Scientist: How does an antibody grip a loop where long, positively charged side chains sit beside a proline and a phenylalanine? Charges need partners or water, while greasy surfaces favor burial. Our target, an archaeal Archease domain-containing protein, poses that problem.

The target is: MAQPYRFLEHRADILFEAEGKDFKEALSNSALAMFSVIGKAEGKEKVKEKVKIKEKGENKEQLVVYFLSKLLSEMDTREIVFSSVKIEKLDEGKMEIEATALGENVRPKFSVKAVTFHELQVKEDKKGCTIRVLLDV

The starting antibody Fv is: VH: EVQLVQSGAEVKKPGESLKISCKGSGYTFTDYDIGWVRQMPGKGLEWMGIIDPSIGVTRYSPSFQGQVTISADKSITTAYLQWSSLKASDTAMYYCARYNFELGKDTVHWGQGTLVTVSS VL: DIVMTQTPLSSPVTLGQPASISCRSSQSLRYSNGIDFLYWLQQRPGQPPRLLIYEASNRHSGVPDRFSGSGAGTDFTLKISRVEAEDVGVYYCMQAKEFPFTFGGGTKVEIK

Predicted structure:
Amino acid sequence: MAQPYRFLEHRADILFEAEGKDFKEALSNSALAMFSVIGKAEGKEKVKEKVKIKEKGENKEQLVVYFLSKLLSEMDTREIVFSSVKIEKLDEGKMEIEATALGENVRPKFSVKAVTFHELQVKEDKKGCTIRVLLDV
Amino acid sequence: EVQLVQSGAEVKKPGESLKISCKGSGYTFTDYDIGWVRQMPGKGLEWMGIIDPSIGVTRYSPSFQGQVTISADKSITTAYLQWSSLKASDTAMYYCARYNFELGKDTVHWGQGTLVTVSS
Amino acid sequence: DIVMTQTPLSSPVTLGQPASISCRSSQSLRYSNGIDFLYWLQQRPGQPPRLLIYEASNRHSGVPDRFSGSGAGTDFTLKISRVEAEDVGVYYCMQAKEFPFTFGGGTKVEIK
Repeated sequence: MAQPYRFLEHRADILFEAEGKDFKEALSNSALAMFSVIGKAEGKEKVKEKVKIKEKGENKEQLVVYFLSKLLSEMDTREIVFSSVKIEKLDEGKMEIEATALGENVRPKFSVKAVTFHELQVKEDKKGCTIRVLLDV
Repeated sequence: EVQLVQSGAEVKKPGESLKISCKGSGYTFTDYDIGWVRQMPGKGLEWMGIIDPSIGVTRYSPSFQGQVTISADKSITTAYLQWSSLKASDTAMYYCARYNFELGKDTVHWGQGTLVTVSS
Repeated sequence: DIVMTQTPLSSPVTLGQPASISCRSSQSLRYSNGIDFLYWLQQRPGQPPRLLIYEASNRHSGVPDRFSGSGAGTDFTLKISRVEAEDVGVYYCMQAKEFPFTFGGGTKVEIK
């Protein structure tokens, strides 16, 4: 598969589905899809900023929105664009996540206003996990 | 050599649809965004919008939102600008431009233009 | 939207004399990384625009030394040290700090 996510048709906002072998991988790929909308990190020689985040939700759907929203908020407040994320800890019993994101101080290409619960889906089966997210732009 | 080759001039009547094209060559098409710029007769440049052909995401200037559709077909390295119903006020020269967002590099490369004339 | 104000509207110049074009933005074009996202374009009669200067002061490859860009923040200047016949055309500043990208109104350079 050339990309672990794909963009779907939507009139006004941005809708994507990200896939993984499990929830952890699908969630990482959901973050990458969001980063790709916001911009492209420049030059591989540039020093990357490291940002650690923690989030907690009451279920998988809420954890998806809170995790992506936290990443978005960190990009906005620090004025950086993330290019990668590593989930360090994902406790599915407590719905807690810890992750490290890498980014650069570059101008974002597109703005994302919010990660929304609208159209949100987390689908798990024997073949893997698919996460669908609508970004308000 | 980077080239953006646009489709030929068009003469249309109000109410007709139109799709003009911009074919990129000499570079990896999906690595750069394609924007469209309008220049009305005797006037300056107006930025219309942009597409990232790798993911299909578009952004429009507020003045052009809902007035035109920007799209791309990465399999033939071509971007498009499309009207569902042309107006006489759409008479203008239309340029495509390749945008490079990498710092310290060429920012924009221009196509040759497509003249669109809309008259009754 | 960021408004780009360009002066003069017209600059008739004697061959070999300098020309100076001003561009002012309604808000700073400087991002927190220190880069000014201001660009200068030249449009010769009957031709598409071409890039002259990127990021306020850097000449694009193949652009003659007589073209220079300066300024920062909200105030920018394009100078042509010695105008040649081939420099006739309309010059535009453009901001690429944020969408929608916007242009100045243009400055026509012509030989008097």

Colleague: All structures and binding outcomes here are computed predictions, not measurements. Numbering runs sequentially along each chain. Antibody residues are labelled heavy or light, and the rest are the target's.

Scientist: Heavy Asp33, in CDR-H1, lies against the target's Lys109 and forms a salt bridge with it. What's heavy Asp33 to Trp likely to do to binding?

Colleague: Likely diminish it greatly. The mutant has no reliably predicted binding position, perhaps because the bulky indole cannot fit. The starting design remains our template.

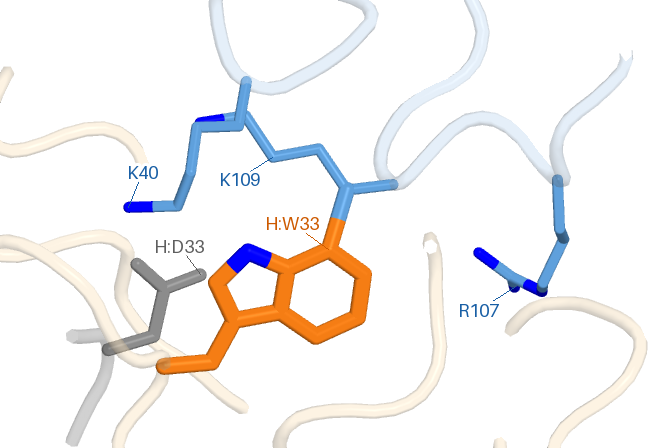
Heavy Asp33 to Trp, with the old side chain gray, the new one orange, and target Lys40, Arg107 and Lys109 blue. Dashes in these pictures mark polar contacts in a single prediction; the text follows the consensus of the predictions, so the two can differ.

Scientist: In CDR-L1, light Asn33 hydrogen-bonds through its backbone to Asn105. Tell me whether light Asn33 to Asp gains or loses affinity.

Colleague: It loses predicted affinity. The aspartate holds no lasting contact, and neighboring light Tyr31 and light Ser32 lose hydrogen bonds to Val106 and Glu79, respectively. Added negative charge near Glu79 may unsettle this loop.

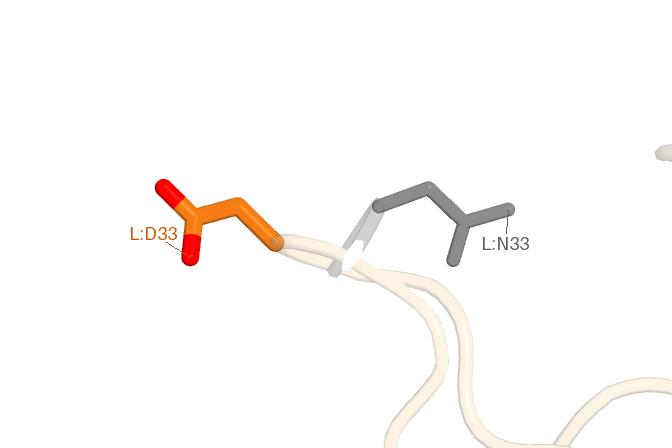
Light Asn33 to Asp, with the old binder overlaid on the new pose and no target residue close enough to draw.

Scientist: Light Phe101, in CDR-L3, has no consistent target contact. Is light Phe101 to Tyr predicted to strengthen or weaken binding?

Colleague: Predicted to strengthen it, so this becomes the template. The tyrosine hydrogen-bonds to Arg107, which also gains a salt bridge with heavy Glu102. The added hydroxyl probably reaches a polar partner that the bare ring cannot use.

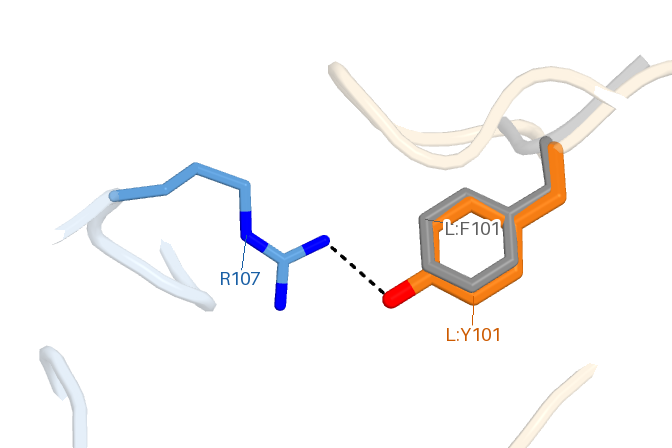
Light Phe101 to Tyr beside target Arg107.

Scientist: Light Tyr31, in CDR-L1, rests along Asn105 through Pro108 and hydrogen-bonds to the backbones of Glu79 and Val106. Is light Tyr31 to Ser an improvement over the template?

Colleague: No, it's predicted to be a large step backward. No dependable arrangement of the complex emerges. Serine keeps a hydroxyl, but presumably lacks the reach and broad surface of the ring.

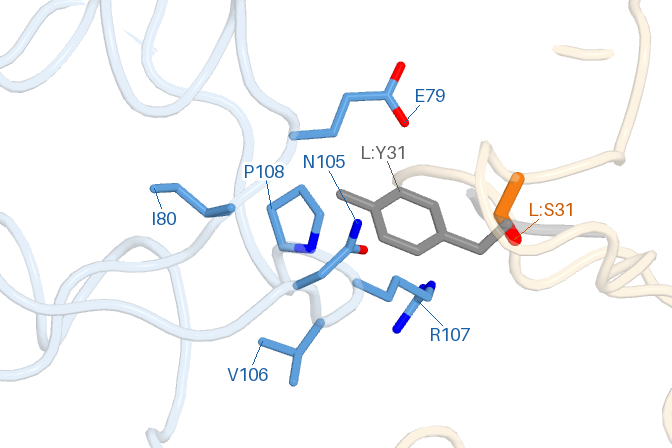
Light Tyr31 to Ser near target Glu79, Ile80 and Asn105 through Pro108.

Scientist: Heavy Arg59, in CDR-H2, leans on Phe110. What's heavy Arg59 to Gln likely to do alongside light Tyr31 to Arg, which replaces that same ring along the target loop?

Colleague: Likely diminish binding sharply. The antibody again cannot be placed with confidence. Losing the tyrosine is a plausible cause, given the serine mutant, but this pair doesn't separate the two effects.

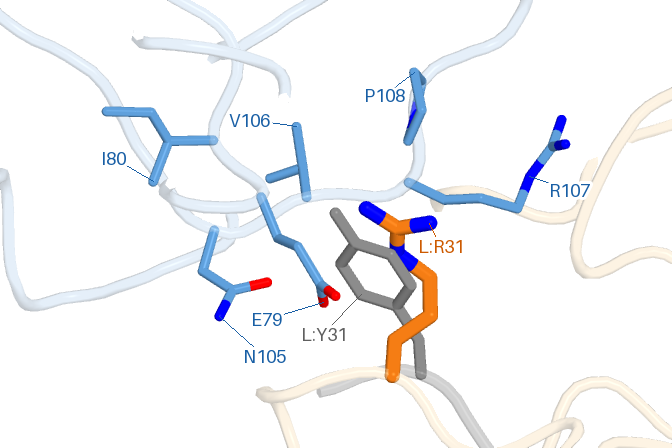
Light Tyr31 to Arg near target Glu79, Ile80 and Asn105 through Pro108.

Scientist: Heavy Asp31, in CDR-H1, only grazes Lys40. Tell me whether heavy Asp31 to Gln gains or loses affinity.

Colleague: Neither; predicted affinity is about the same, and the template stays. The glutamine hydrogen-bonds to Lys40 through its backbone, which suggests the side chain matters little.

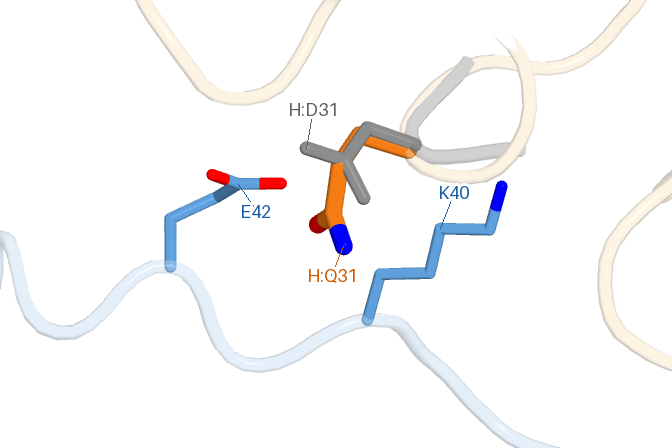
Heavy Asp31 to Gln with target Lys40 and Glu42.

Scientist: Back to heavy Asp33 and its salt bridge with Lys109. Is heavy Asp33 to Leu predicted to strengthen or weaken binding?

Colleague: Predicted to strengthen it, and the mutation joins the template. Leucine nestles against both Lys109 and Phe110. Elsewhere, framework heavy Gln65 gains a hydrogen bond to the Arg11 backbone, while heavy Glu102 loses its salt bridge. Lysine's hydrocarbon stem and the phenyl ring seem to welcome a medium-sized nonpolar partner, where tryptophan is probably too large.

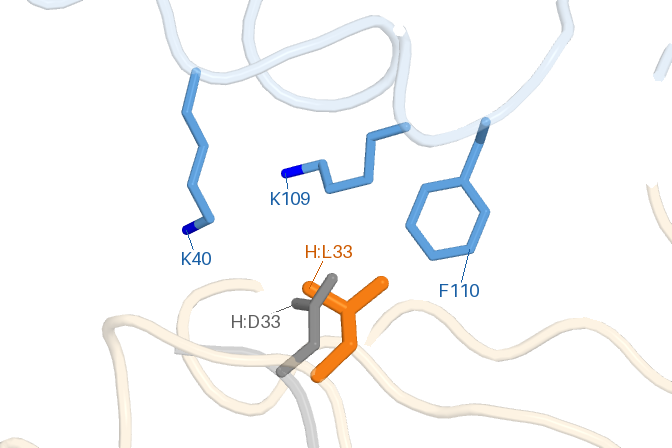
Heavy Asp33 to Leu among target Lys40, Lys109 and Phe110.

Scientist: Heavy Asp106, in CDR-H3, sits against Arg107 in a salt bridge. Is heavy Asp106 to Phe an improvement over the template?

Colleague: No, predicted binding is far worse. The ring still touches Arg107 but cannot pair with its charge, and heavy Ile55 loses contact with the helical residues Ser36 and Val37. Nonpolar contact apparently cannot replace this particular salt bridge.

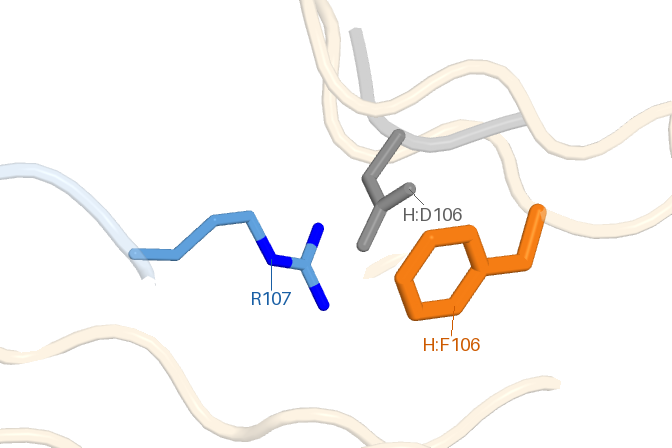
Heavy Asp106 to Phe beside target Arg107, with the old binder overlaid on the new pose.

Scientist: In CDR-L3, light Ala96 hydrogen-bonds to Arg107 through its backbone, and light Phe99 contacts Phe110. What are light Ala96 to Thr and light Phe99 to Val together likely to do to binding?

Colleague: Likely enhance it, and both enter the template. Threonine keeps the backbone bond and adds a side-chain hydrogen bond to Arg107, while valine still meets Phe110. Light Phe37 also gains contact with Pro108. The extra bond may help, but neither mutation can take the credit alone.

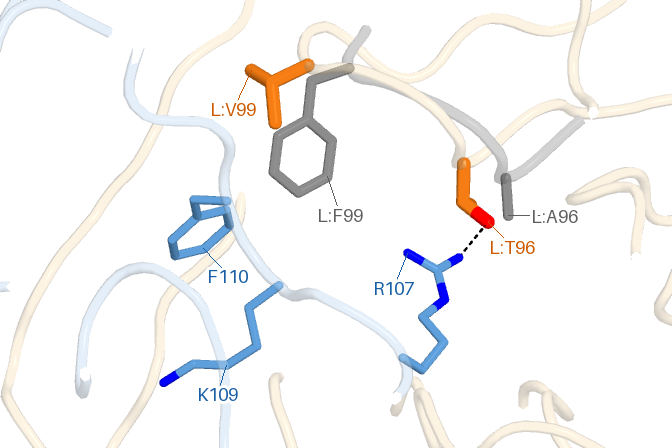
Light Ala96 to Thr and light Phe99 to Val with target Arg107, Lys109 and Phe110.

Scientist: Light Ser32, in CDR-L1, touches Glu79 and hydrogen-bonds to Asn105, while heavy Asp106 pairs with Arg107. Tell me whether light Ser32 to His plus heavy Asp106 to Lys gains or loses affinity.

Colleague: It's expected to lose a great deal. Histidine touches Glu79 without bonding to Asn105, and lysine lies against Arg107 with no salt bridge. Repulsion between those positive charges is a reasonable suspect, though the histidine may contribute.

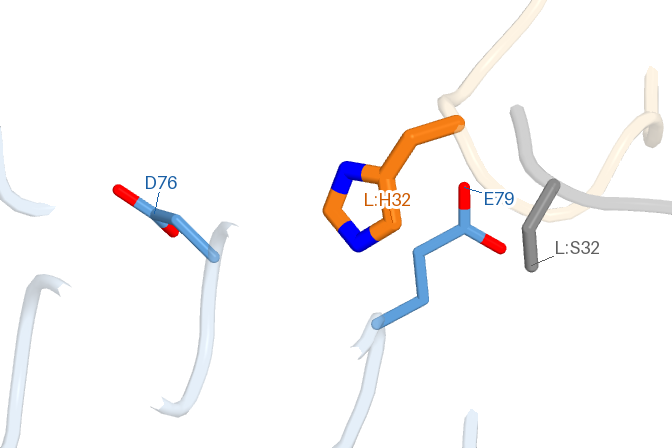
Light Ser32 to His near target Asp76 and Glu79, with the old binder overlaid on the new pose.

Scientist: Heavy Glu102, in CDR-H3, now only brushes Arg107. Is heavy Glu102 to Asp predicted to strengthen or weaken binding?

Colleague: Neither; predicted binding stays about the same, so the template keeps glutamate. The shorter acid also makes only glancing contact, so probably little is at stake.

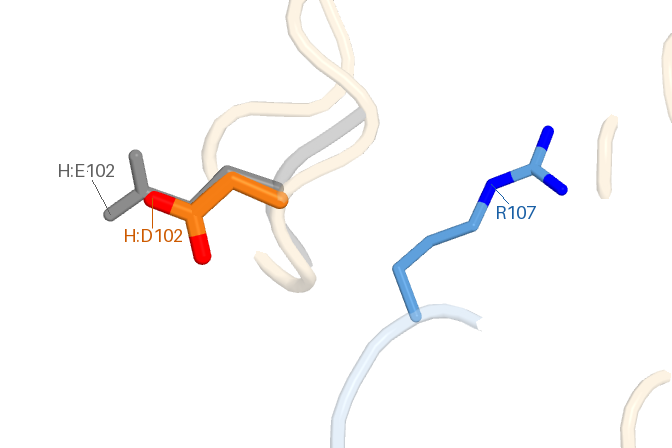
Heavy Glu102 to Asp near target Arg107.

Scientist: Heavy Asp31 still skims Lys40. Is heavy Asp31 to Phe an improvement over the template?

Colleague: No, it's predicted to be on par and isn't kept. The ring scarcely reaches Lys40, and light Ser32 switches its hydrogen bond from Asn105 to Glu79. Acid, amide and aromatic side chains fare alike here, as expected at an interface's edge.

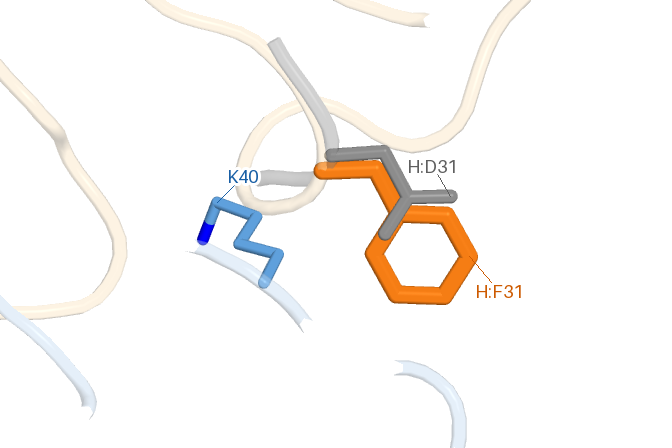
Heavy Asp31 to Phe near target Lys40.

Scientist: Heavy Arg59 now rests on Phe110 and Val137, and heavy Asp106 retains its bridge to Arg107. What's heavy Arg59 to Lys with heavy Asp106 to Leu likely to do to binding?

Colleague: Likely diminish it. Lysine keeps Phe110 but loses Val137, and leucine hardly meets Arg107. The missing salt bridge fits the other replacements of this aspartate, although the contacts don't explain why this loss is milder.

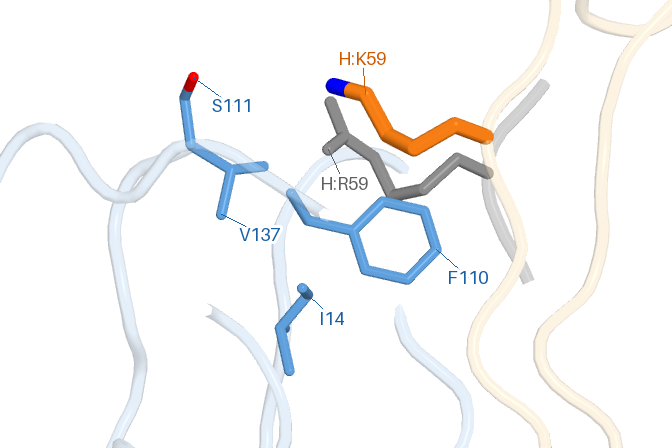
Heavy Arg59 to Lys among target Ile14, Phe110, Ser111 and Val137.

Scientist: Light Thr96 hydrogen-bonds to Arg107 through both backbone and side chain. Tell me whether light Thr96 to Leu gains or loses affinity.

Colleague: It loses affinity in the prediction. Only the backbone bond survives, and heavy Leu103 slips away from Asn105 and Val106. This supports a role for the threonine hydroxyl, which alanine also lacks, though leucine's bulk could matter too.

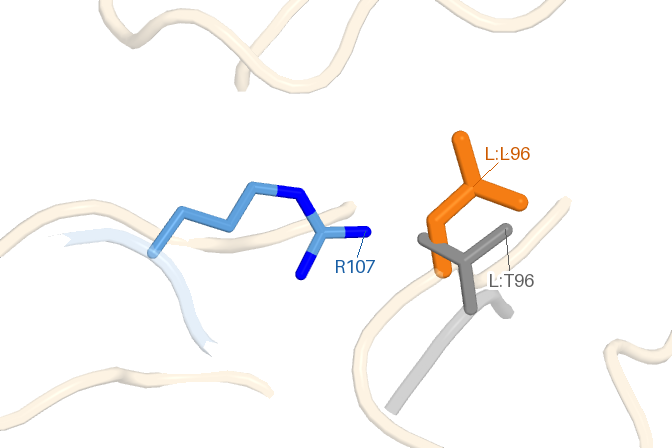
Light Thr96 to Leu beside target Arg107.

Scientist: Heavy Val57, in CDR-H2, touches Phe110 and the strand residues Phe7 and Ile14. Is heavy Val57 to Ala predicted to strengthen or weaken binding?

Colleague: Predicted to weaken it greatly. Alanine loses Phe7 and only just reaches the other two. Removing two methyl groups probably leaves this hydrophobic cluster underfilled.

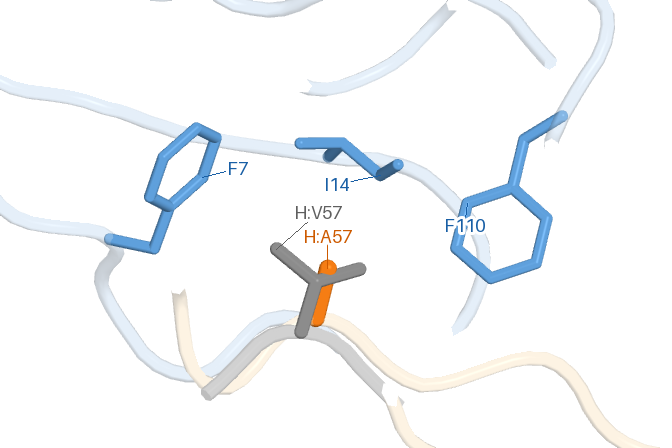
Heavy Val57 to Ala among target Phe7, Ile14 and Phe110.

Scientist: Which design comes out best overall?

Colleague: The template carrying heavy Asp33 to Leu, light Ala96 to Thr, light Phe99 to Val and light Phe101 to Tyr. Its predicted binding is far better than the start's, and its interface is confidently modelled.

Its sequence is: VH: EVQLVQSGAEVKKPGESLKISCKGSGYTFTDYLIGWVRQMPGKGLEWMGIIDPSIGVTRYSPSFQGQVTISADKSITTAYLQWSSLKASDTAMYYCARYNFELGKDTVHWGQGTLVTVSS VL: DIVMTQTPLSSPVTLGQPASISCRSSQSLRYSNGIDFLYWLQQRPGQPPRLLIYEASNRHSGVPDRFSGSGAGTDFTLKISRVEAEDVGVYYCMQTKEVPYTFGGGTKVEIK

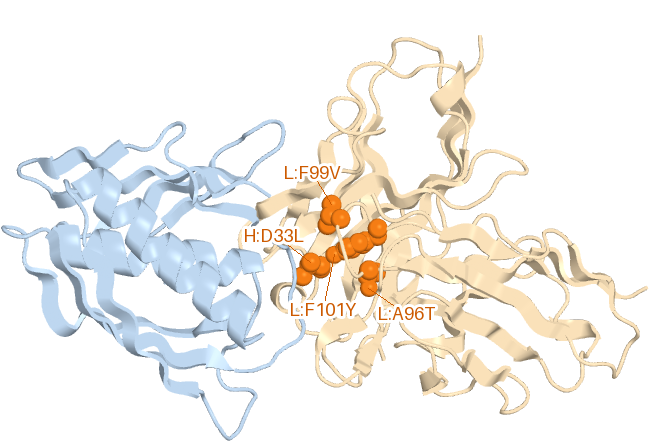
The whole final complex, with the target pale blue, the binder pale orange and side chains that differ from the start as orange spheres.

Scientist: So what does this target want from a binder?

Colleague: The predictions favor polar partners around Arg107: an acid at heavy 106 and a small hydroxyl-bearing residue at light 96. Tyrosine is preferred to phenylalanine at light 101, although its hydrogen bond isn't among the final design's main contacts. Light Tyr31 supplies a ring against Pro108 and a bond to the Val106 backbone.

Around Phe110, they favor medium-sized nonpolar side chains, with heavy Leu33 also covering Lys109 and heavy Val57 reaching Phe7 and Ile14. Heavy Asp52, never varied here, pairs with the charges of Lys40 and Lys109. Heavy 31 tolerates varied chemistry, and heavy 102 accepts either acid.

The predictions argue against tryptophan at heavy 33, shrinking heavy Val57, an acid at light 33, or giving up light Tyr31 or heavy Asp106. They also favor judging each salt bridge separately: the one from heavy 33 to Lys109 is worth trading for nonpolar contact, while the one from heavy 106 to Arg107 is worth keeping.